Substitutions in a nanobody against a recombinase catalytic domain

The target was a resolvase/invertase-type recombinase catalytic domain-containing protein from Pseudonocardiaceae.

Target sequence: MSNLKPLAYGYLRLSPEIDDGTVRVIELKVKQHAEALGYEFATYFYEDGSGCFSAWNELLTEVQRADAHHVIVPSLDHLTSHPILRLSLLQRAQEAKVEVHELSDE

Starting nanobody, numbered sequentially along the chain: EVQLVESGGGLVQPGGSLRLSCVGSGRISSIRIMGWYRQAPGQEPEFLARIANNGRTRYADSVKGRFTISRDLAKSTVYLQMDYLKPEDTAVYYCNALAFGRGGRAWGQGTQVTVSS

In silico complex, binder last:
């Protein structure tokens, strides 16, 4: 019984044209956002390209294993830009008791 | 799990050149970006250059055509050619890779570059 802070994970989609400096800024903002919400930041999962969700599925498995409930994304476009698919993926996250947090709108 | 090993650092006079190497091993097929950063004592790490697996490169303004990143795909190696070195380039130089999947950012151990007359 040592850690009472809830865990949070980051999820970022890598685009083919993303600049590494931009990714590092986003990584910092995601971690800082998790800490501002009172969470302990665990690690990032990185998705490769559009239309792929293998890293997302690995992340959901990990949050269940760790009994965690929080995922931070830079925006929901990192999950998907398709509105209907987005609703489906968010519903599946909610069924797994995972809350998805965006940066922004603070 | 990607491991990165840098080499090629050392002492050089102002105006000189060095070529750094970074060899990747482990889960190298998942790497999307490799690049170089440097850190002087008491400062935050500074981005220098990166090369994506599609060959596209990007450079920080601070190295204004003096540094050139390149790669050897057969050896999973990236290089940093540094020309017209200045005392201000003195730092530890780190290779970095970003790979897809869990925890996919890797750093090398660093190699010291010292530019001194």
């Amino acid at each position: 019984m040592s850690n009472l802070k809830p865990l949070a994970y980051g999820y970022l989609r890598l685009s083919p044209e993303i600049d590494d400096g931009t990714v590092r800024v986003i990584e910092l903002k995601v971690k800082q956002h998790a800490e501002a919400l009172g969470y302990e930041f665990a690690t990032y999962f990185y998705e490769d390209g559009s239309g792929c969700f293998s890293a997302w599925n690995e992340l959901l498995t990990e949050v269940q294993r760790a009994d965690a409930h929080h995922v931070i994304v830079p925006s929901l476009d990192h999950l998907t830009s398709h509105p209907i698919l987005r609703l489906s993926l968010l519903q599946r996250a909610q069924e797994a008791k995972v809350e998805v947090h965006e940066l922004s709108d603070e | 799990e990607v491991q990165l090993v840098e080499s090629g650092g050392g002492l050089v006079q102002p105006g000189g050149s060095l070529r750094l190497s970074c060899v990747g091993s482990g889960r190298i097929s998942s790497i999307r970006i490799m690049g170089w950063y440097r850190q002087a004592p008491g400062q935050e790490p500074e981005f220098l250059a990166r090369i994506a697996n599609n060959g596209r490169t990007r450079y920080a303004d601070s190295v204004k055509g003096r540094f050139t990143i390149s790669r050897d795909l057969a050896k999973s190696t990236v290089y940093l050619q540094m020309d017209y070195l200045k005392p201000e380039d003195t730092a530890v130089y780190y290779c970095n890779a970003l790979a897809f999947g869990r925890g996919g950012r890797a750093w090398g151990q660093g190699t010291q570059v010292t530019v001194s007359s």

However plausible, the structures and binding effects described here were computed, not measured.

Round 1 made N96R and F100W in the nanobody's CDR3. Asn96 had grazed target Asp20, and Phe100 had rested against target Glu47 and Asp48. Set against the target, the variant showed a predicted loss in affinity. It could not be placed reliably, so crowding by the larger side chains was only a possible cause. The starting design remained the reference, meaning the best design so far.

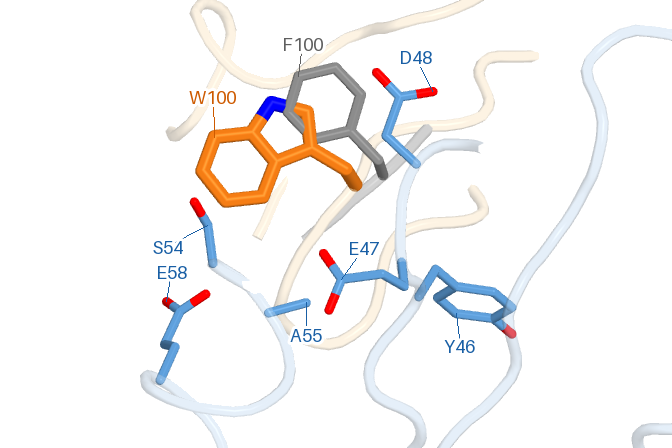
F100W beside target Tyr46, Glu47 and Asp48, with the old side chain gray, the new one orange and the target residues blue. Each close-up shows one of several predicted models, with close polar atoms joined by dashes; the text counts only contacts that most of the models share.

Round 2 paired L98F with R105N. Binder Leu98 had lain against target Leu14 and Tyr46, while Arg105 had formed salt bridges with target Asp20 and Glu27, close to the target's like-charged Arg24. In predicted binding, the variant was severely impaired. No dependable binding geometry emerged. A short, neutral asparagine could not replace those salt bridges, although the bulkier phenylalanine may also have mattered.

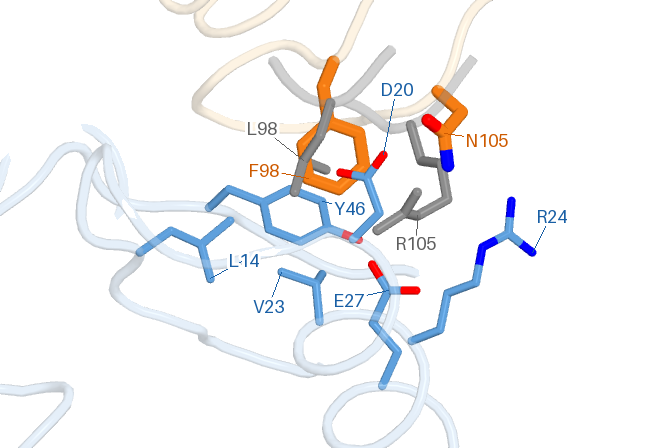
R105N and L98F with target Leu14, Asp20, Arg24, Glu27 and Tyr46.

Round 3 combined R32A in CDR1 with G103D in CDR3. Arg32 had leaned on target Leu14, and Gly103 had made a backbone-to-backbone hydrogen bond with Tyr44 in a target strand. The predicted outcome was a more stable complex, and the variant became the reference. Ala32 hardly reached Leu14, while Asp103 kept the backbone bond and also lay against target Thr43, hydrogen bonding to it. A carboxylate suits a threonine hydroxyl, which may explain the gain, but the effect could not be separated from that of R32A.

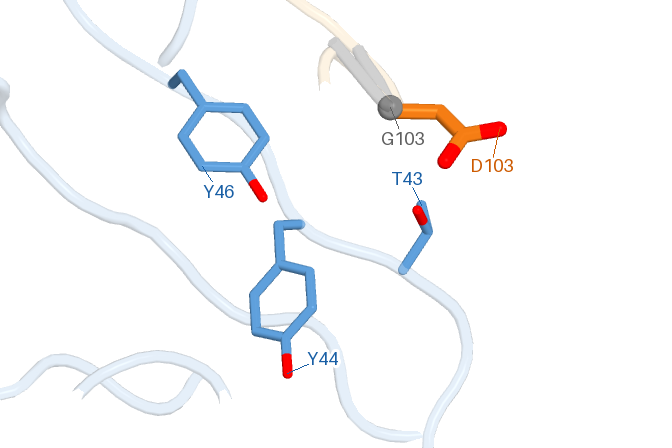
G103D with target Thr43, Tyr44 and Tyr46.

Round 4 made R56K and D103I. Arg56 in CDR2 had formed a salt bridge with target Glu17, and Asp103 had bonded to target Thr43 and Tyr44. Assessed against the target, the variant showed a large loss in computed affinity. Its placement was uncertain. Lysine preserved the positive charge, so suspicion fell more on isoleucine, whose branched, nonpolar side chain cannot hydrogen bond to Thr43.

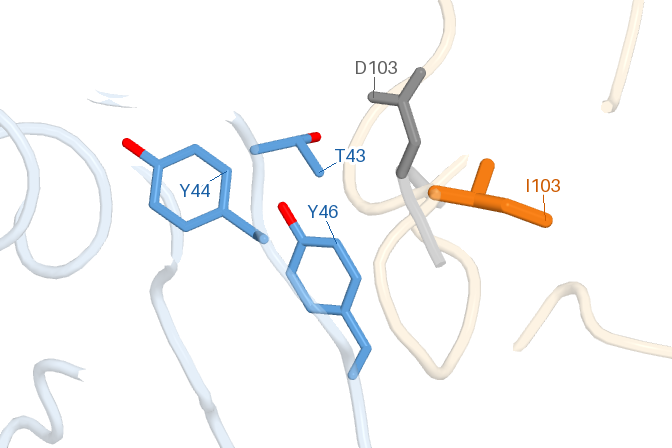
D103I laid onto the reference pose, with target Thr43, Tyr44 and Tyr46.

Round 5 coupled D103I with R50V. Arg50 in CDR2 had hydrogen bonded to the backbone of target Ile18, and Asp103 had held target Thr43 and Tyr44. Binding was predicted to be greatly impaired, and the model gave no trustworthy contacts. A second setback with Ile103 suggested a poor fit there, though valine also removed the side chain that bonded to Ile18.

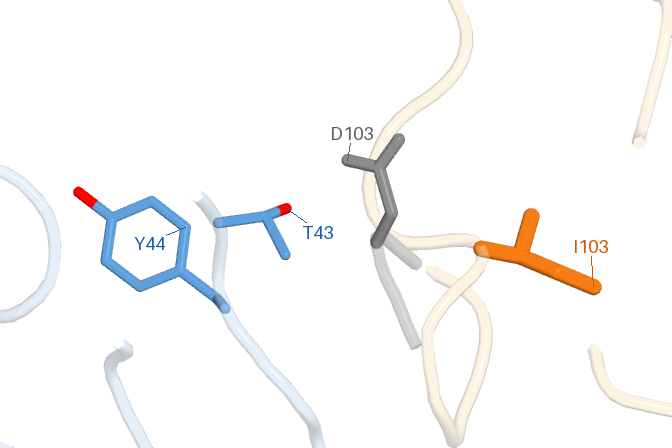
D103I beside target Thr43 and Tyr44.

Round 6 introduced R102E and R105Y. Binder Arg102 had rested on target Phe45 and formed a salt bridge with Glu62, near the target's Arg65. Binder Arg105 had paired with target Asp20 and Glu27. The computed outcome was a strongly destabilized complex with no clear arrangement. Both arginines had faced acidic partners, so losing their charges, and putting a negative one near Glu62, was a likely cause.

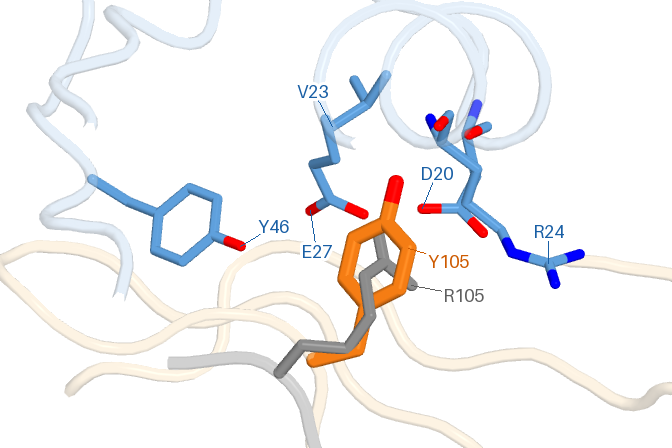
R105Y superimposed on the reference pose, with target Asp20, Arg24 and Glu27.

Round 7 changed neighbouring residues with R102S and D103K. Arg102 had engaged target Phe45 and Glu62, and Asp103 target Thr43 and Tyr44. Against the target, the variant showed a steep drop in predicted affinity. Its contacts could not be established. Serine was probably too short to stand in for arginine and lacked its charge, while lysine reversed the charge next door.

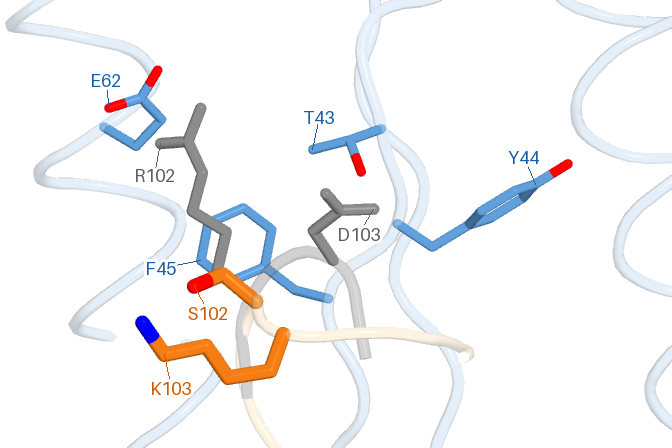
R102S and D103K with target Thr43, Tyr44, Phe45 and Glu62.

Round 8 made I33Y in CDR1 and A99L in CDR3. Ile33 had only brushed target Ile18 and Asp20, as Ala99 had target Tyr46. In modelled binding the variant was improved, and it became the reference, retaining R32A and G103D. Tyr33 lay against Asp20 and hydrogen bonded to it, whereas Leu99 remained marginal. Elsewhere, binder Tyr37 gained a hydrogen bond to target Arg24, and binder Arg58 lost its salt bridge to target Asp19. Tyrosine's reach and hydroxyl offered the most visible explanation, though Leu99 may have contributed.

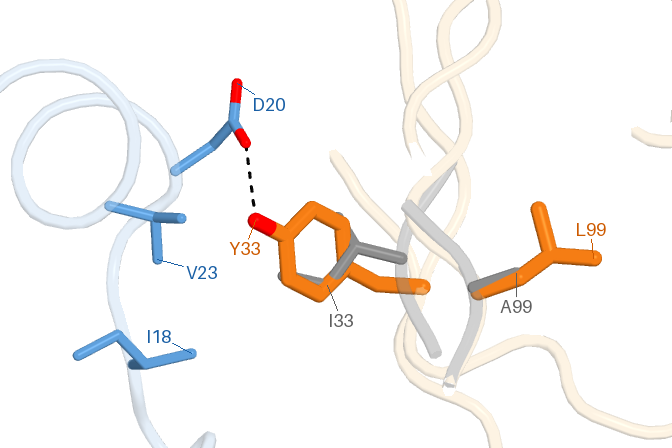
I33Y and A99L with target Ile18, Asp20 and Val23.

Round 9 introduced G101P and G104P. Binder Gly101 had shared a backbone hydrogen bond with target Tyr46, which Gly104 touched only lightly. The substitutions were predicted to destabilize the complex greatly, and no reliable structure resulted. Proline lacks a backbone amide hydrogen and restricts the chain's shape, so either substitution might have kept CDR3 from lying along the target strand.

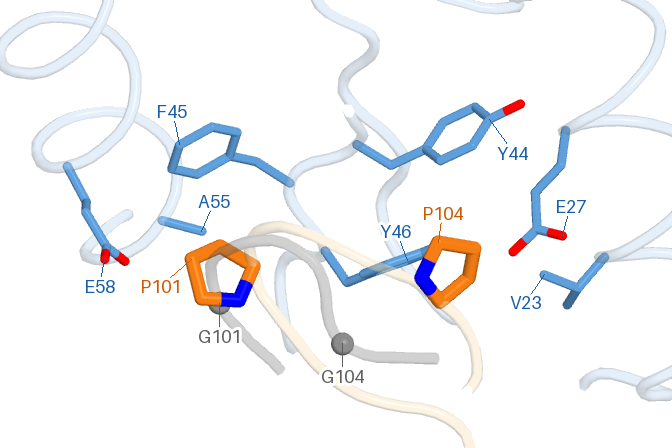
G101P and G104P laid onto the reference pose, with target Tyr44, Phe45 and Tyr46.

Round 10 paired R56Y with G104S. Binder Arg56 had made a salt bridge to target Glu17, and Gly104 had skimmed target Tyr46. Evaluated against the target, the variant showed a large predicted loss in affinity. With its position unresolved, either the missing charge at 56 or reduced backbone freedom at 104 could have been responsible.

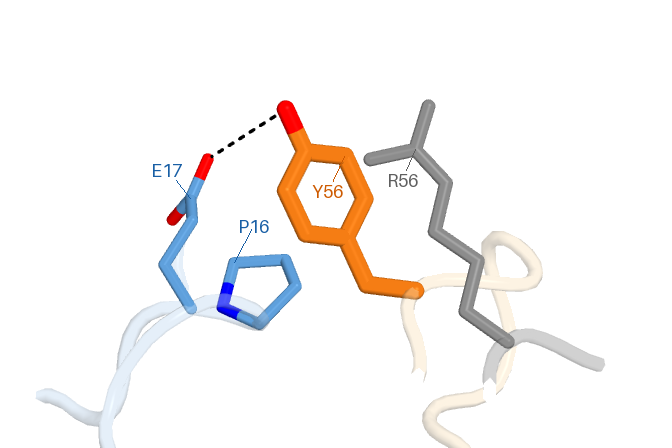
R56Y beside target Pro16 and Glu17.

Round 11 made L99W and F100M. Binder Leu99 had scarcely met target Tyr46, while Phe100 had sat against target Leu14, Glu47 and Asp48. Predicted binding was heavily impaired. Trp99 remained peripheral, and Met100 kept Glu47 and Asp48 but lost Leu14. Binder Arg102 gained contact with target Thr43 and was no longer close to Arg65. Losing the aromatic ring at 100 may have loosened the packing, but the contacts did not explain so large a decline.

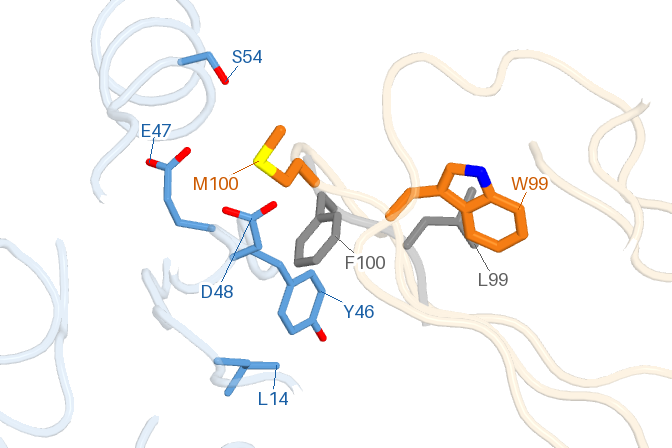
F100M and L99W with target Leu14, Tyr46, Glu47 and Asp48.

Round 12 combined the reversion Y33I with L98Y. Binder Tyr33 had bonded to target Asp20, and Leu98 had nestled against target Leu14 and Tyr46. The modelled outcome was a far less stable complex, with no settled orientation. The reversion removed a hydrogen-bonding group. This was also the second setback involving an aromatic residue at 98, hinting that the space there suited leucine better.

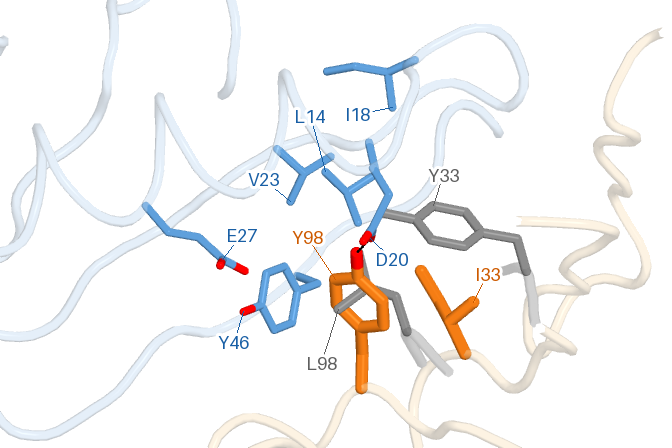
L98Y and Y33I with target Leu14, Ile18, Asp20 and Tyr46.

Round 13 introduced R56N and R102D. These binder arginines had formed salt bridges with target Glu17 and Glu62, respectively. Matched against the target, the variant showed a sharp fall in computed affinity. New contacts could not be assigned, but neither replacement could form a salt bridge with glutamate, and Asp102 may have been repelled by Glu62.

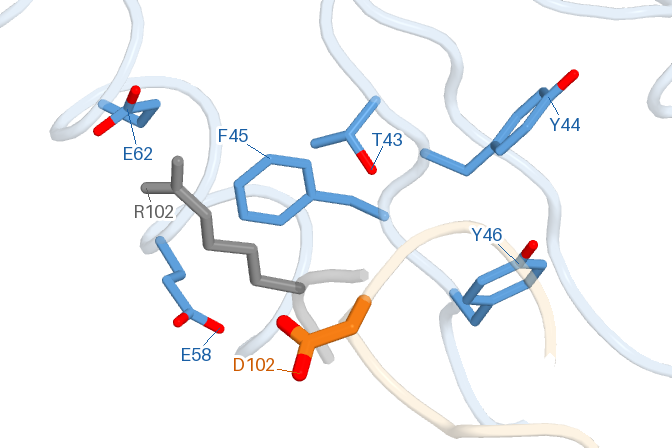
R102D overlaid on the reference pose, with target Phe45, Glu58 and Glu62.

Round 14 made R102I and D103V. Binder Arg102 had contacted target Phe45 and Glu62, and Asp103 had bonded to target Thr43 and Tyr44. Binding was expected to be much weaker, and the variant had no well-defined position. Branched hydrophobic side chains apparently could not replace the polar interactions of this pair.

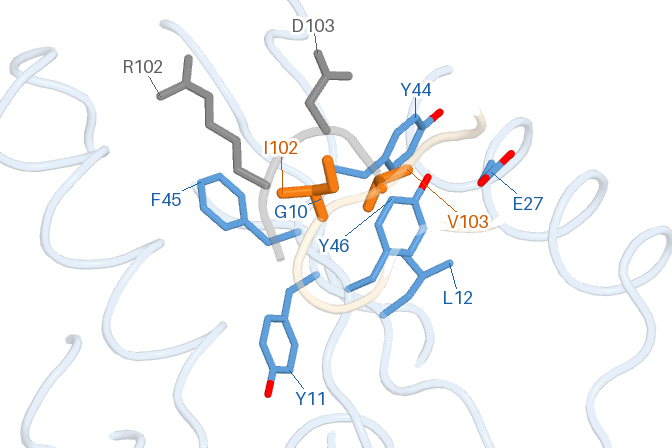
R102I and D103V laid onto the reference pose, with target Tyr44, Phe45 and Tyr46.

Round 15 paired L99F with G101I. Binder Leu99 had grazed target Tyr46, and Gly101 had bonded to that residue's backbone. The predicted outcome was a destabilized complex. Phe99 still made little contact, while Ile101 kept the backbone bond and pressed against target Ser54, Ala55 and Glu58. Binder Arg58 regained its salt bridge with target Asp19, and Phe100 gained contact with target Tyr46. These additions did not explain the loss, though strain from replacing a flexible glycine was one possibility.

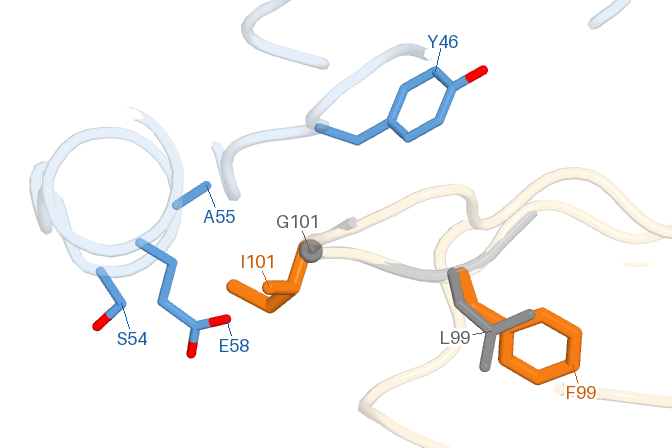
G101I and L99F with target Tyr46, Ser54, Ala55 and Glu58.

Round 16 introduced R102N and R105L. Binder Arg102 had paired with target Glu62, and Arg105 with target Asp20 and Glu27. Set against the target, the variant showed a large loss in predicted affinity and could not be positioned with certainty. Both replacements were neutral, suggesting that removing these arginines together was costly even without a charge reversal.

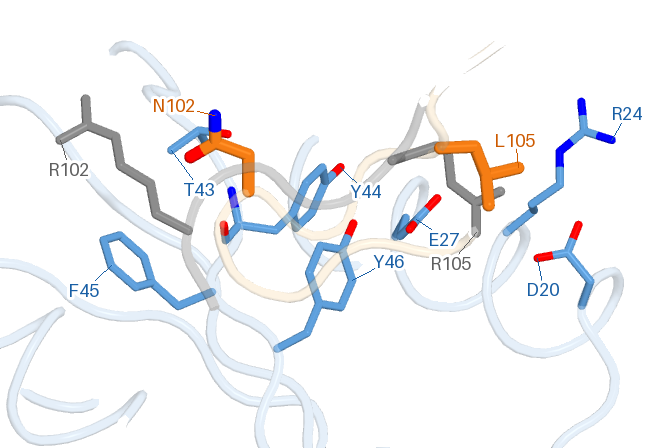
R102N and R105L superimposed on the reference pose, with target Asp20, Arg24, Glu27 and Phe45.

The best design overall was the reference from round 8, which carried R32A, I33Y, A99L and G103D. It was predicted to bind far better than the start, and its interface was modelled with confidence.

Final sequence: EVQLVESGGGLVQPGGSLRLSCVGSGRISSIAYMGWYRQAPGQEPEFLARIANNGRTRYADSVKGRFTISRDLAKSTVYLQMDYLKPEDTAVYYCNALLFGRDGRAWGQGTQVTVSS

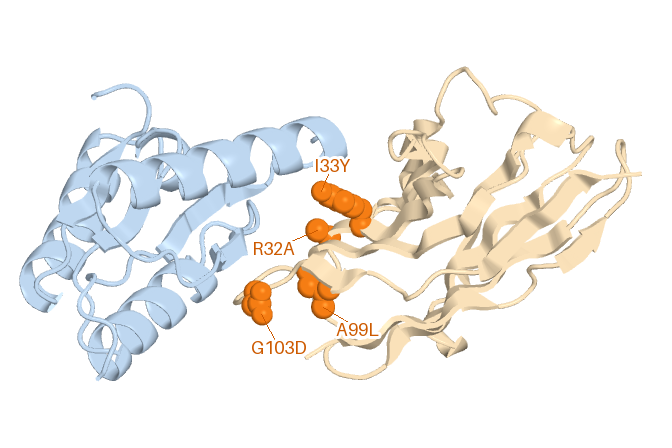
The whole final complex, with the target pale blue, the binder pale orange and the side chains that differ from the start as orange spheres.

The predictions favored a CDR3 that lay along the target strand, with binder Gly101 and Asp103 bonded to the backbones of target Tyr46 and Tyr44, and the aspartate also reaching target Thr43. They favored leucine at 98 and phenylalanine at 100 for packing around target Leu14, and long, positive side chains facing the target's acids: Arg56 at Glu17, Arg102 at Glu62, and Arg105 at Asp20 and Glu27. Aromatic residues met the target helix, with binder Tyr33 and framework Tyr37 hydrogen bonding to Asp20, and Tyr37 and Trp107 engaging target Arg24.

Because substitutions came in pairs, each single-position preference remained an inference. Within that limit, the predictions argued against replacing those three arginines or the glycines at 101 and 104, placing aromatic rings at 98 or 99, exchanging Phe100, and putting a branched hydrophobic or positive residue at 103. Added contact alone did not ensure better predicted binding, whereas both gains came with new hydrogen bonds and left the strand pairing and the CDR3 salt bridges intact.